Interviewer: The surface this antibody Fv covers is a patchwork of helix, loop and short strand on the omega subunit of bacterial DNA-directed RNA polymerase.

Target sequence: MNVELIEKARVRVPSIPVLVNLVSKRVRQLNMGERPFVKPLSADEDKSDIALREIADGLLIAEVDFGAIARAEAAHSRWSE

Starting design: VH: QVQLVQSGAEVKKPGSSVKVSCKASGGTLDTPLFSWVRQAPGQGLEWMGWITTFTGNTNYAQKFQGRVIITADESSNTAYMELNSLKSEDTAVYYCAKPPYERRGGILTVSTGGLTIWGQGTMVTVSS VL: DIVLTQTPLSLPVSLGDQASISCRSSQSLLYSNGNTYLHWYLQKPGQSPKLLIYKVSNRESGVPDRFSGSGSGTDFTLKISRVEAEDLGVYFCSQNLETPDYTFGAGTKLELK

This is the structural model for those sequences.
């Protein structure tokens, strides 16, 4: 994993154990063919570096940080008023 | 409940600029891919660009490159869209909008299903 | 640049009619993971757009089952089995195959005869 990217991602996810778990889960998704939210810098870019860039941009969030955001967004997703 | 509340309608002369605000209410603006979309009267939607509010990173649609500036002020929980060198064809309702997060594989990712949280819109009229 | 072409631009109906709206993409919206990134929005008069259907055929939470989406590749259809008054407005298809770049169709206005 790129140390500079780890430091950028830690701004969003300060806990190293939480960050490592989030990266591990995202790398699994990317290996299964999920679309990255950031354009890979090359065809061979390490998927852990892709995940770190996504985390630094807030595109991935650890579940522990998320209850209020998820409830607010669910409240706004209704079809009818 | 997070809501996006926009500034009021504006009337502008050609050649001037407009700056529309969008304030997050009931939550924080701290969000990626915070987008601006406009709609000319009787016409379709046009995506203008997005900002990741906490990094300041932006991406602009080619049509608006060089004329649009999207910014965010975390202290006031407000995003802004500034459109310069206004022309009559810039008369439109301007919306702020964002995608939700969705749970997948034990993490939350930004939704790939589109923009679900929208401001109420701001009418900007450009006339002499 | 991905262009979405909607037909018709105006669709006059009576309440209870079946309605069908088409969206054609200038290139395939299928991603290598098997997902197709074509979505439908409804904008009711005086309101902001609301997401109706995502990824071709998935209804957003609370959307009635009289709405259905279908299609693949470049050709997509939104159907309303029985039009109700609350369904009137402008329908837009949208794509986000390349995530930072959203595009929209020109819209189809569903209106009373």

How should we read the results?

Designer: Every structure and binding outcome here is computed, not measured. HC and LC mark the binder's heavy and light chains, each numbered sequentially; residues without a chain label are the target's.

Interviewer: The first candidate has LC Y31D and LC T99I. The tyrosine lies against R35, while the threonine hydrogen-bonds to R35 and touches F37.

Designer: The pair is expected to reduce affinity. No reliable pose emerges, though losing an aromatic ring and a hydroxyl beside R35 could matter.

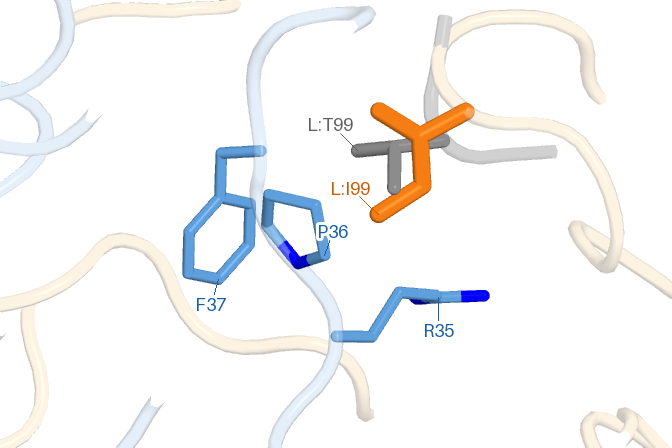
LC T99I near R35 and F37, overlaid on the earlier pose, with the old side chain gray, the new one orange and target residues blue. Here and below, any dashes link polar atoms that lie close in one sampled model; the description keeps to bonds found in a majority of the models.

Interviewer: What about HC T109N with LC Y31F? The threonine rests on F37 and L60, the tyrosine on R35.

Designer: That is predicted to be harmful. The placement is uncertain, but asparagine may be too polar for those hydrophobic neighbours.

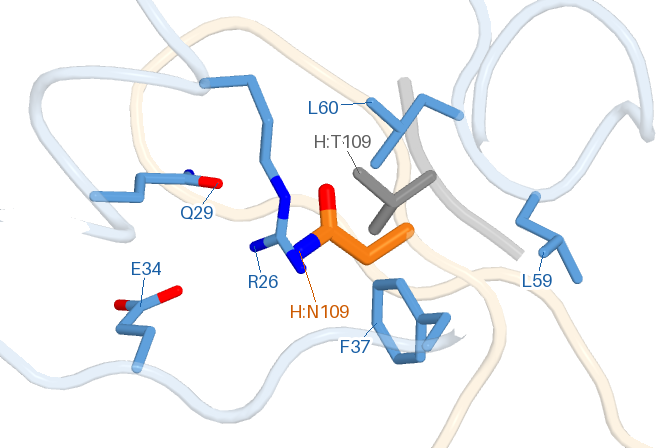
HC T109N near Q29, F37 and L60.

Interviewer: Take HC T55D and HC G105P. The threonine grazes A56 and D57, and the glycine grazes K25 and Q29.

Designer: They are predicted to destabilize the complex greatly. With no dependable pose, I can only suggest that aspartate repels D57 or proline constrains CDR-H3.

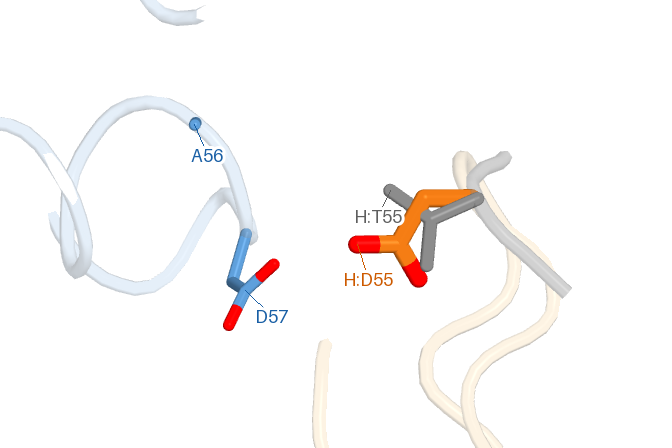
HC T55D near A56 and D57, overlaid on the earlier pose.

Interviewer: HC F54D replaces a ring against R12, D57 and G58, and HC T112L replaces a threonine against F37.

Designer: This is expected to be a weaker binder. Its pose is unresolved, but trading a broad ring for negative charge near D57 is plausibly costly.

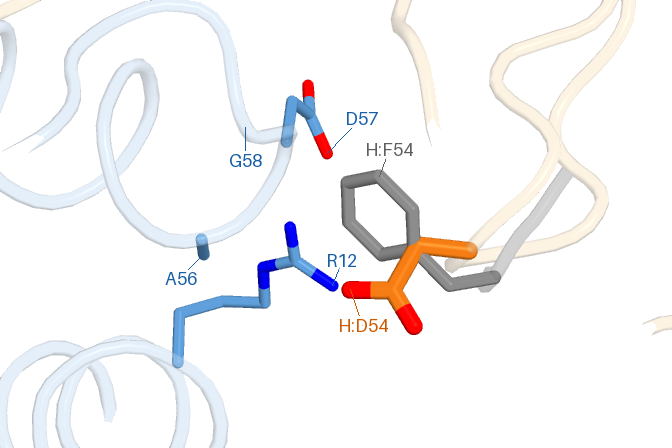
HC F54D near R12, D57 and G58, overlaid on the earlier pose.

Interviewer: Next are HC L108K and HC T112E. The leucine pairs backbones with I61 and touches I61 and F66; the threonine touches F37.

Designer: Together they are expected to enhance affinity greatly, making this the current lead. HC E112 stays against F37 and forms a salt bridge with R35, while HC K108 keeps the backbone bond. The new charge pair may outweigh a lost bridge from HC K98 to E73, although neither change is tested alone.

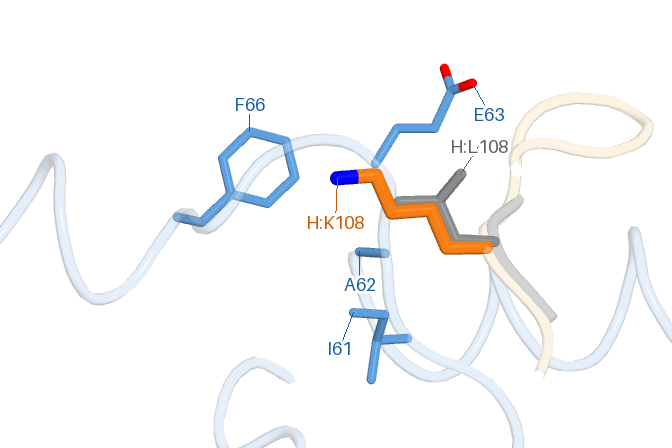
HC L108K near I61, E63 and F66.

Interviewer: On that lead, consider HC T109Y and LC N33D. The threonine contacts F37 and L60; the asparagine skims G33, E34 and R35.

Designer: The combination is predicted to be very harmful. The tyrosine adds a hydrogen bond to Q29, but HC R104 loses its own, and LC D33 sits against E34. Repulsion between those acids could be responsible.

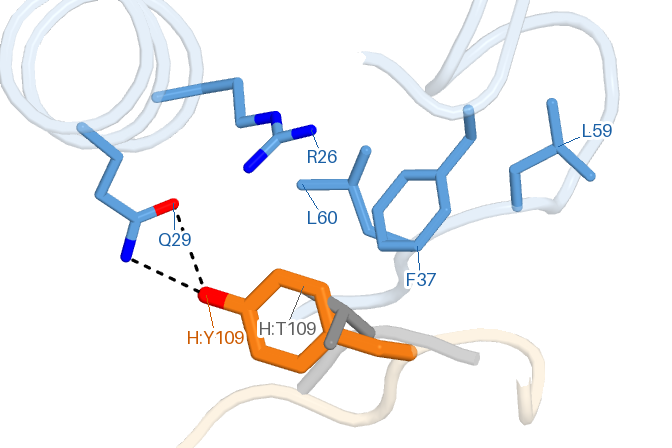
HC T109Y near Q29, F37 and L60.

Interviewer: How about LC N33H, LC N96G and LC P100Y? The first position skims G33 through R35, the second bonds to R35 through its backbone, and the proline has no steady contact.

Designer: Expect a much weaker binder. The histidine reaches M32 and G33, and the tyrosine K39, but HC E112 and LC L97 lose their bonds to R35. That looser hold probably outweighs the gains.

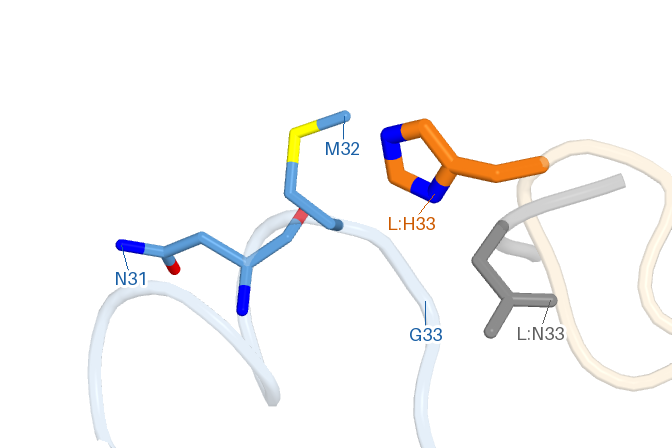
LC N33H near M32 and G33, with the old binder overlaid on the new pose.

Interviewer: Then HC V110G with LC Y31R? The valine contacts F37 and L59 and pairs backbones with L59; the tyrosine lies on R35.

Designer: These are expected to reduce affinity sharply. The arginine bonds to the backbone of G33, but the glycine loses L59 and only brushes F37. Hydrophobic packing and backbone pairing vanish together, a likely cause.

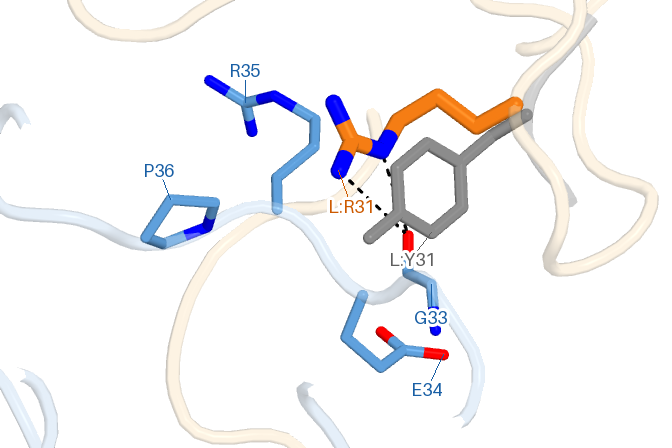
LC Y31R near G33 and R35, with the old binder overlaid on the new pose.

Interviewer: Now HC K108V and LC P100F. The lysine touches I61 and bonds to its backbone; the proline has no regular partner.

Designer: They are predicted to be helpful, and both enter the current lead. The valine keeps the backbone bond and adds E63 and F66, while the phenylalanine meets F37. Burying more nonpolar surface may explain it.

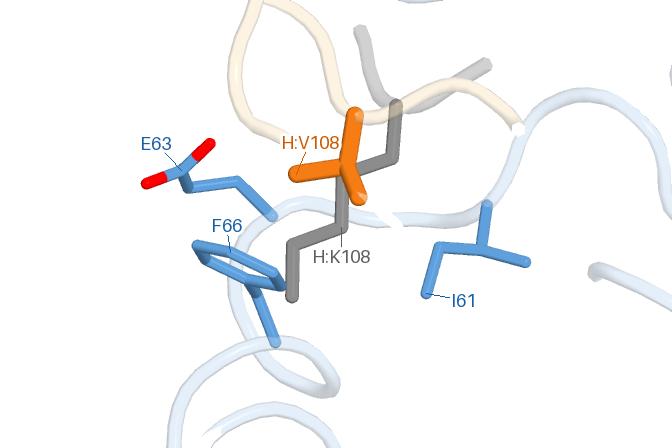
HC K108V near I61, E63 and F66, with the old binder overlaid on the new pose.

Interviewer: Another candidate combines HC T52V, HC V108K and HC T109Y. Beforehand, these positions respectively graze D57, contact I61, E63 and F66, and rest on F37 and L60.

Designer: The set is predicted to stabilize the complex and becomes the current lead. The pose shifts: HC V52 meets D57, the restored lysine lies against E63, and HC Y109 hydrogen-bonds to Q29 while keeping F37 and L60. HC T55 also bonds to D57, and HC F54 to R12. These added bonds may help, and the tyrosine's earlier setback may reflect its partner change or the different pose.

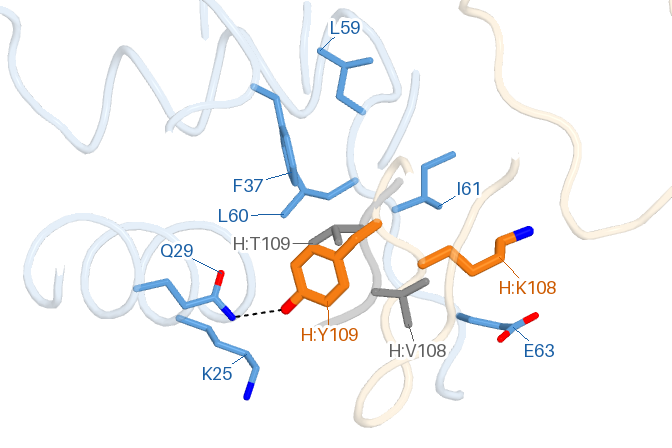
HC V108K and HC T109Y near Q29, F37, L60, I61 and E63.

Interviewer: What of HC R104T, HC V110P and LC N33D? The arginine brushes E34, the valine holds F37 and L59, and the asparagine skims G33 through R35.

Designer: Affinity is expected to drop steeply. The threonine finds no steady partner, and the aspartate remains peripheral. The proline loses F37 and the backbone bond to L59, probably because it has no amide hydrogen to donate. HC Y109 also loses Q29's hydrogen bond.

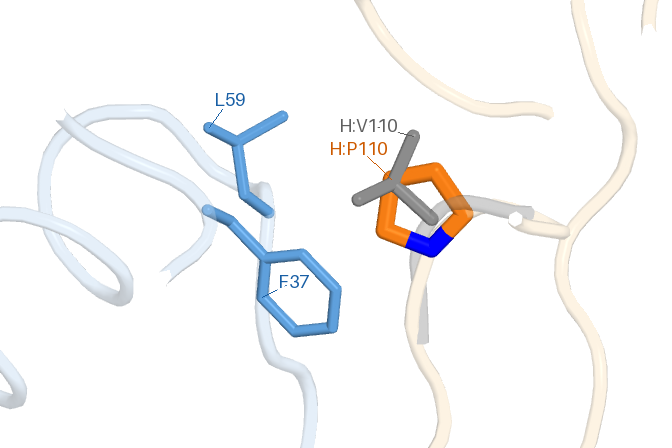
HC V110P near F37 and L59.

Interviewer: Suppose LC N33D comes with LC N96Y and LC L97V, two positions whose backbones bond to R35.

Designer: That is predicted to be strongly destabilizing, with no trustworthy pose. The new side chains might distort CDR-L3 around R35. Every candidate carrying LC N33D has fared poorly, though always alongside other changes.

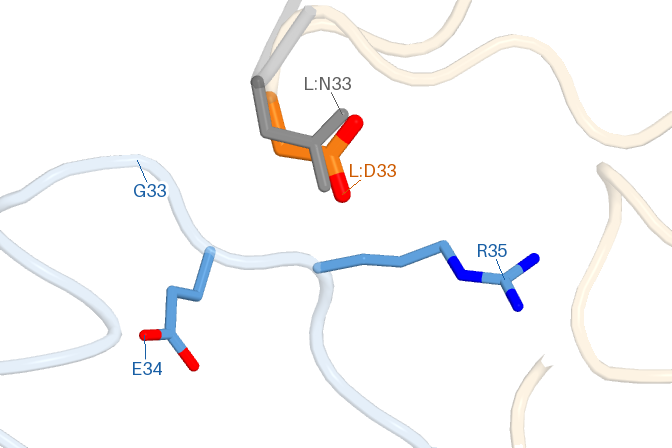
LC N33D near G33, E34 and R35.

Interviewer: And HC G105K, HC Y109L and HC V110F? The glycine brushes V64, the tyrosine contacts Q29, F37 and L60, and the valine holds F37 and L59.

Designer: A far weaker binder is expected. The arrangement is unclear, but leucine cannot supply the tyrosine's hydroxyl, and phenylalanine may crowd the valine's site.

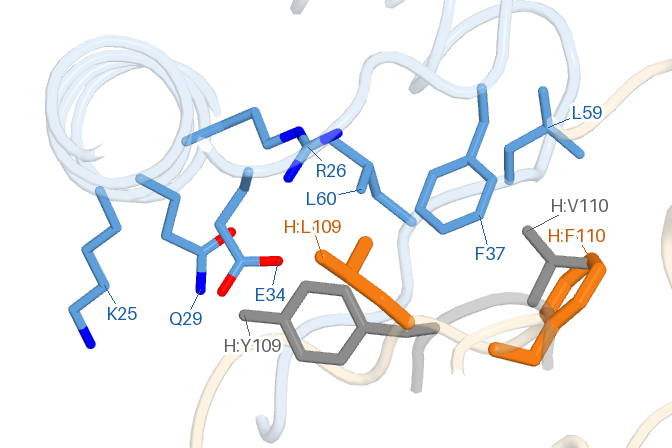
HC Y109L and HC V110F near Q29, F37, L59 and L60.

Interviewer: Consider HC T55I, LC T99L and LC F100M. The first bonds to D57, the second bonds to R35 and touches F37 and V38, and the third lies on F37.

Designer: They are predicted to do substantial harm. No pose is convincing, so losing the hydroxyl beside D57 or the ring against F37 is only a possible explanation.

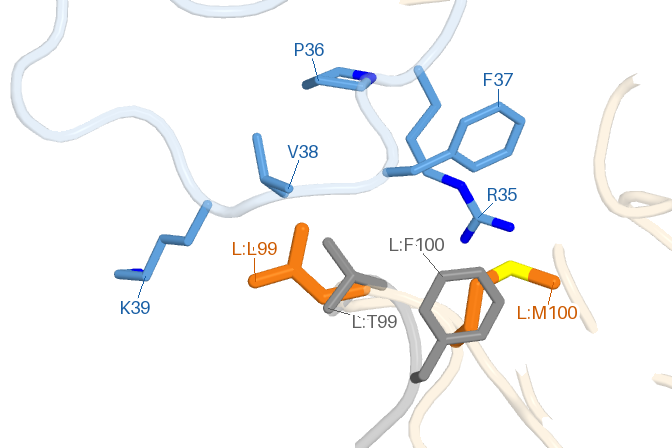
LC T99L and LC F100M near R35, F37 and V38.

Interviewer: What happens with HC V52I, HC T55A and LC Y31Q? The valine touches D57, the threonine bonds to it, and the tyrosine lies on R35.

Designer: These are expected to reduce affinity considerably. Isoleucine and glutamine keep their partners, but alanine loses contact. Bonds from HC F54 to R12 and LC T99 to R35 also disappear, suggesting a broader loosening.

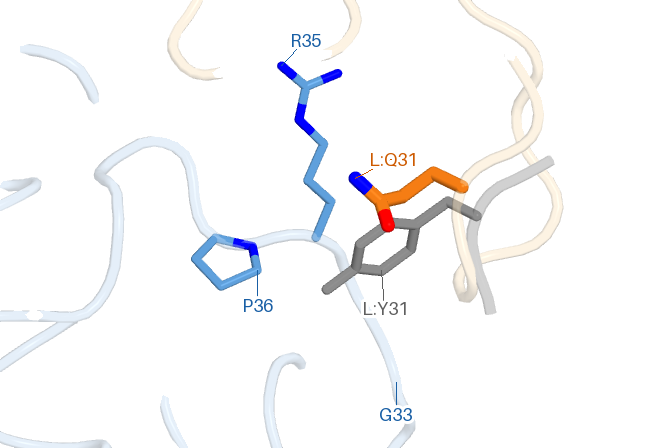
LC Y31Q near G33, R35 and P36.

Interviewer: And HC I107P with HC Y109L? The isoleucine rests on L22 and K25, the tyrosine on Q29, F37 and L60.

Designer: The complex is predicted to be much less stable. The pose is uncertain; proline may bend CDR-H3 unfavorably, while leucine again removes the hydroxyl that bonds to Q29.

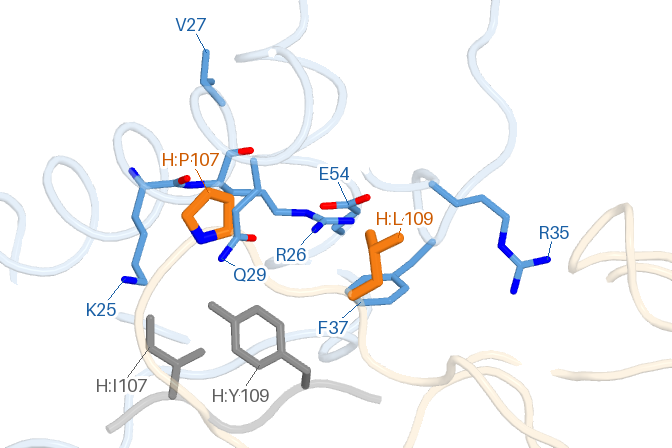
HC I107P and HC Y109L near K25, Q29 and F37, overlaid on the earlier pose.

Interviewer: Which design is best overall?

Designer: The current lead, carrying HC T52V, HC L108K, HC T109Y, HC T112E and LC P100F. It has a confidently modelled interface and is expected to be a far stronger binder than the start.

Its sequence: VH: QVQLVQSGAEVKKPGSSVKVSCKASGGTLDTPLFSWVRQAPGQGLEWMGWIVTFTGNTNYAQKFQGRVIITADESSNTAYMELNSLKSEDTAVYYCAKPPYERRGGIKYVSEGGLTIWGQGTMVTVSS VL: DIVLTQTPLSLPVSLGDQASISCRSSQSLLYSNGNTYLHWYLQKPGQSPKLLIYKVSNRESGVPDRFSGSGSGTDFTLKISRVEAEDLGVYFCSQNLETFDYTFGAGTKLELK

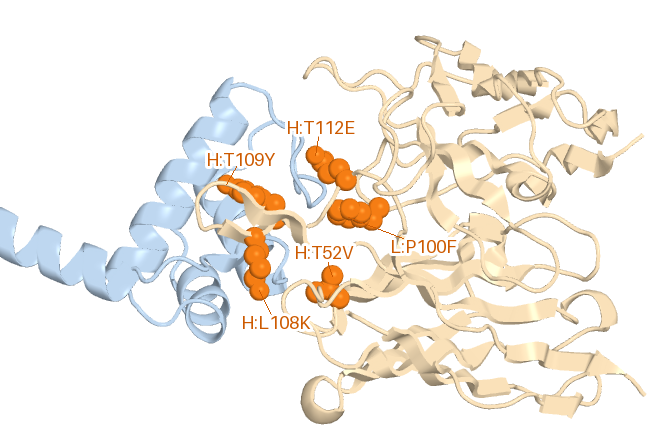
The final complex, with the target pale blue, the binder pale orange and side chains differing from the start as orange spheres.

Interviewer: So what does this target want?

Designer: The predictions favor CDR-H3 pairing backbones with L59 and I61, using a compact hydrophobic valine at HC 110 and lysine or valine at HC 108. They favor HC I107 against L22 and K25, aromatics at HC 109 and LC 100 around F37, and an acid at HC 112 facing R35, supported by LC Y31 and the CDR-L3 backbone. Near R12 and D57, they favor the ring of HC F54 and the hydroxyl of HC T55.

Since the changes come in groups, individual blame is tentative. Still, the predictions argue against proline at HC 105, 107 or 110, glycine at HC 110, new acids beside E34 or D57, and anything that loosens the hold on R35.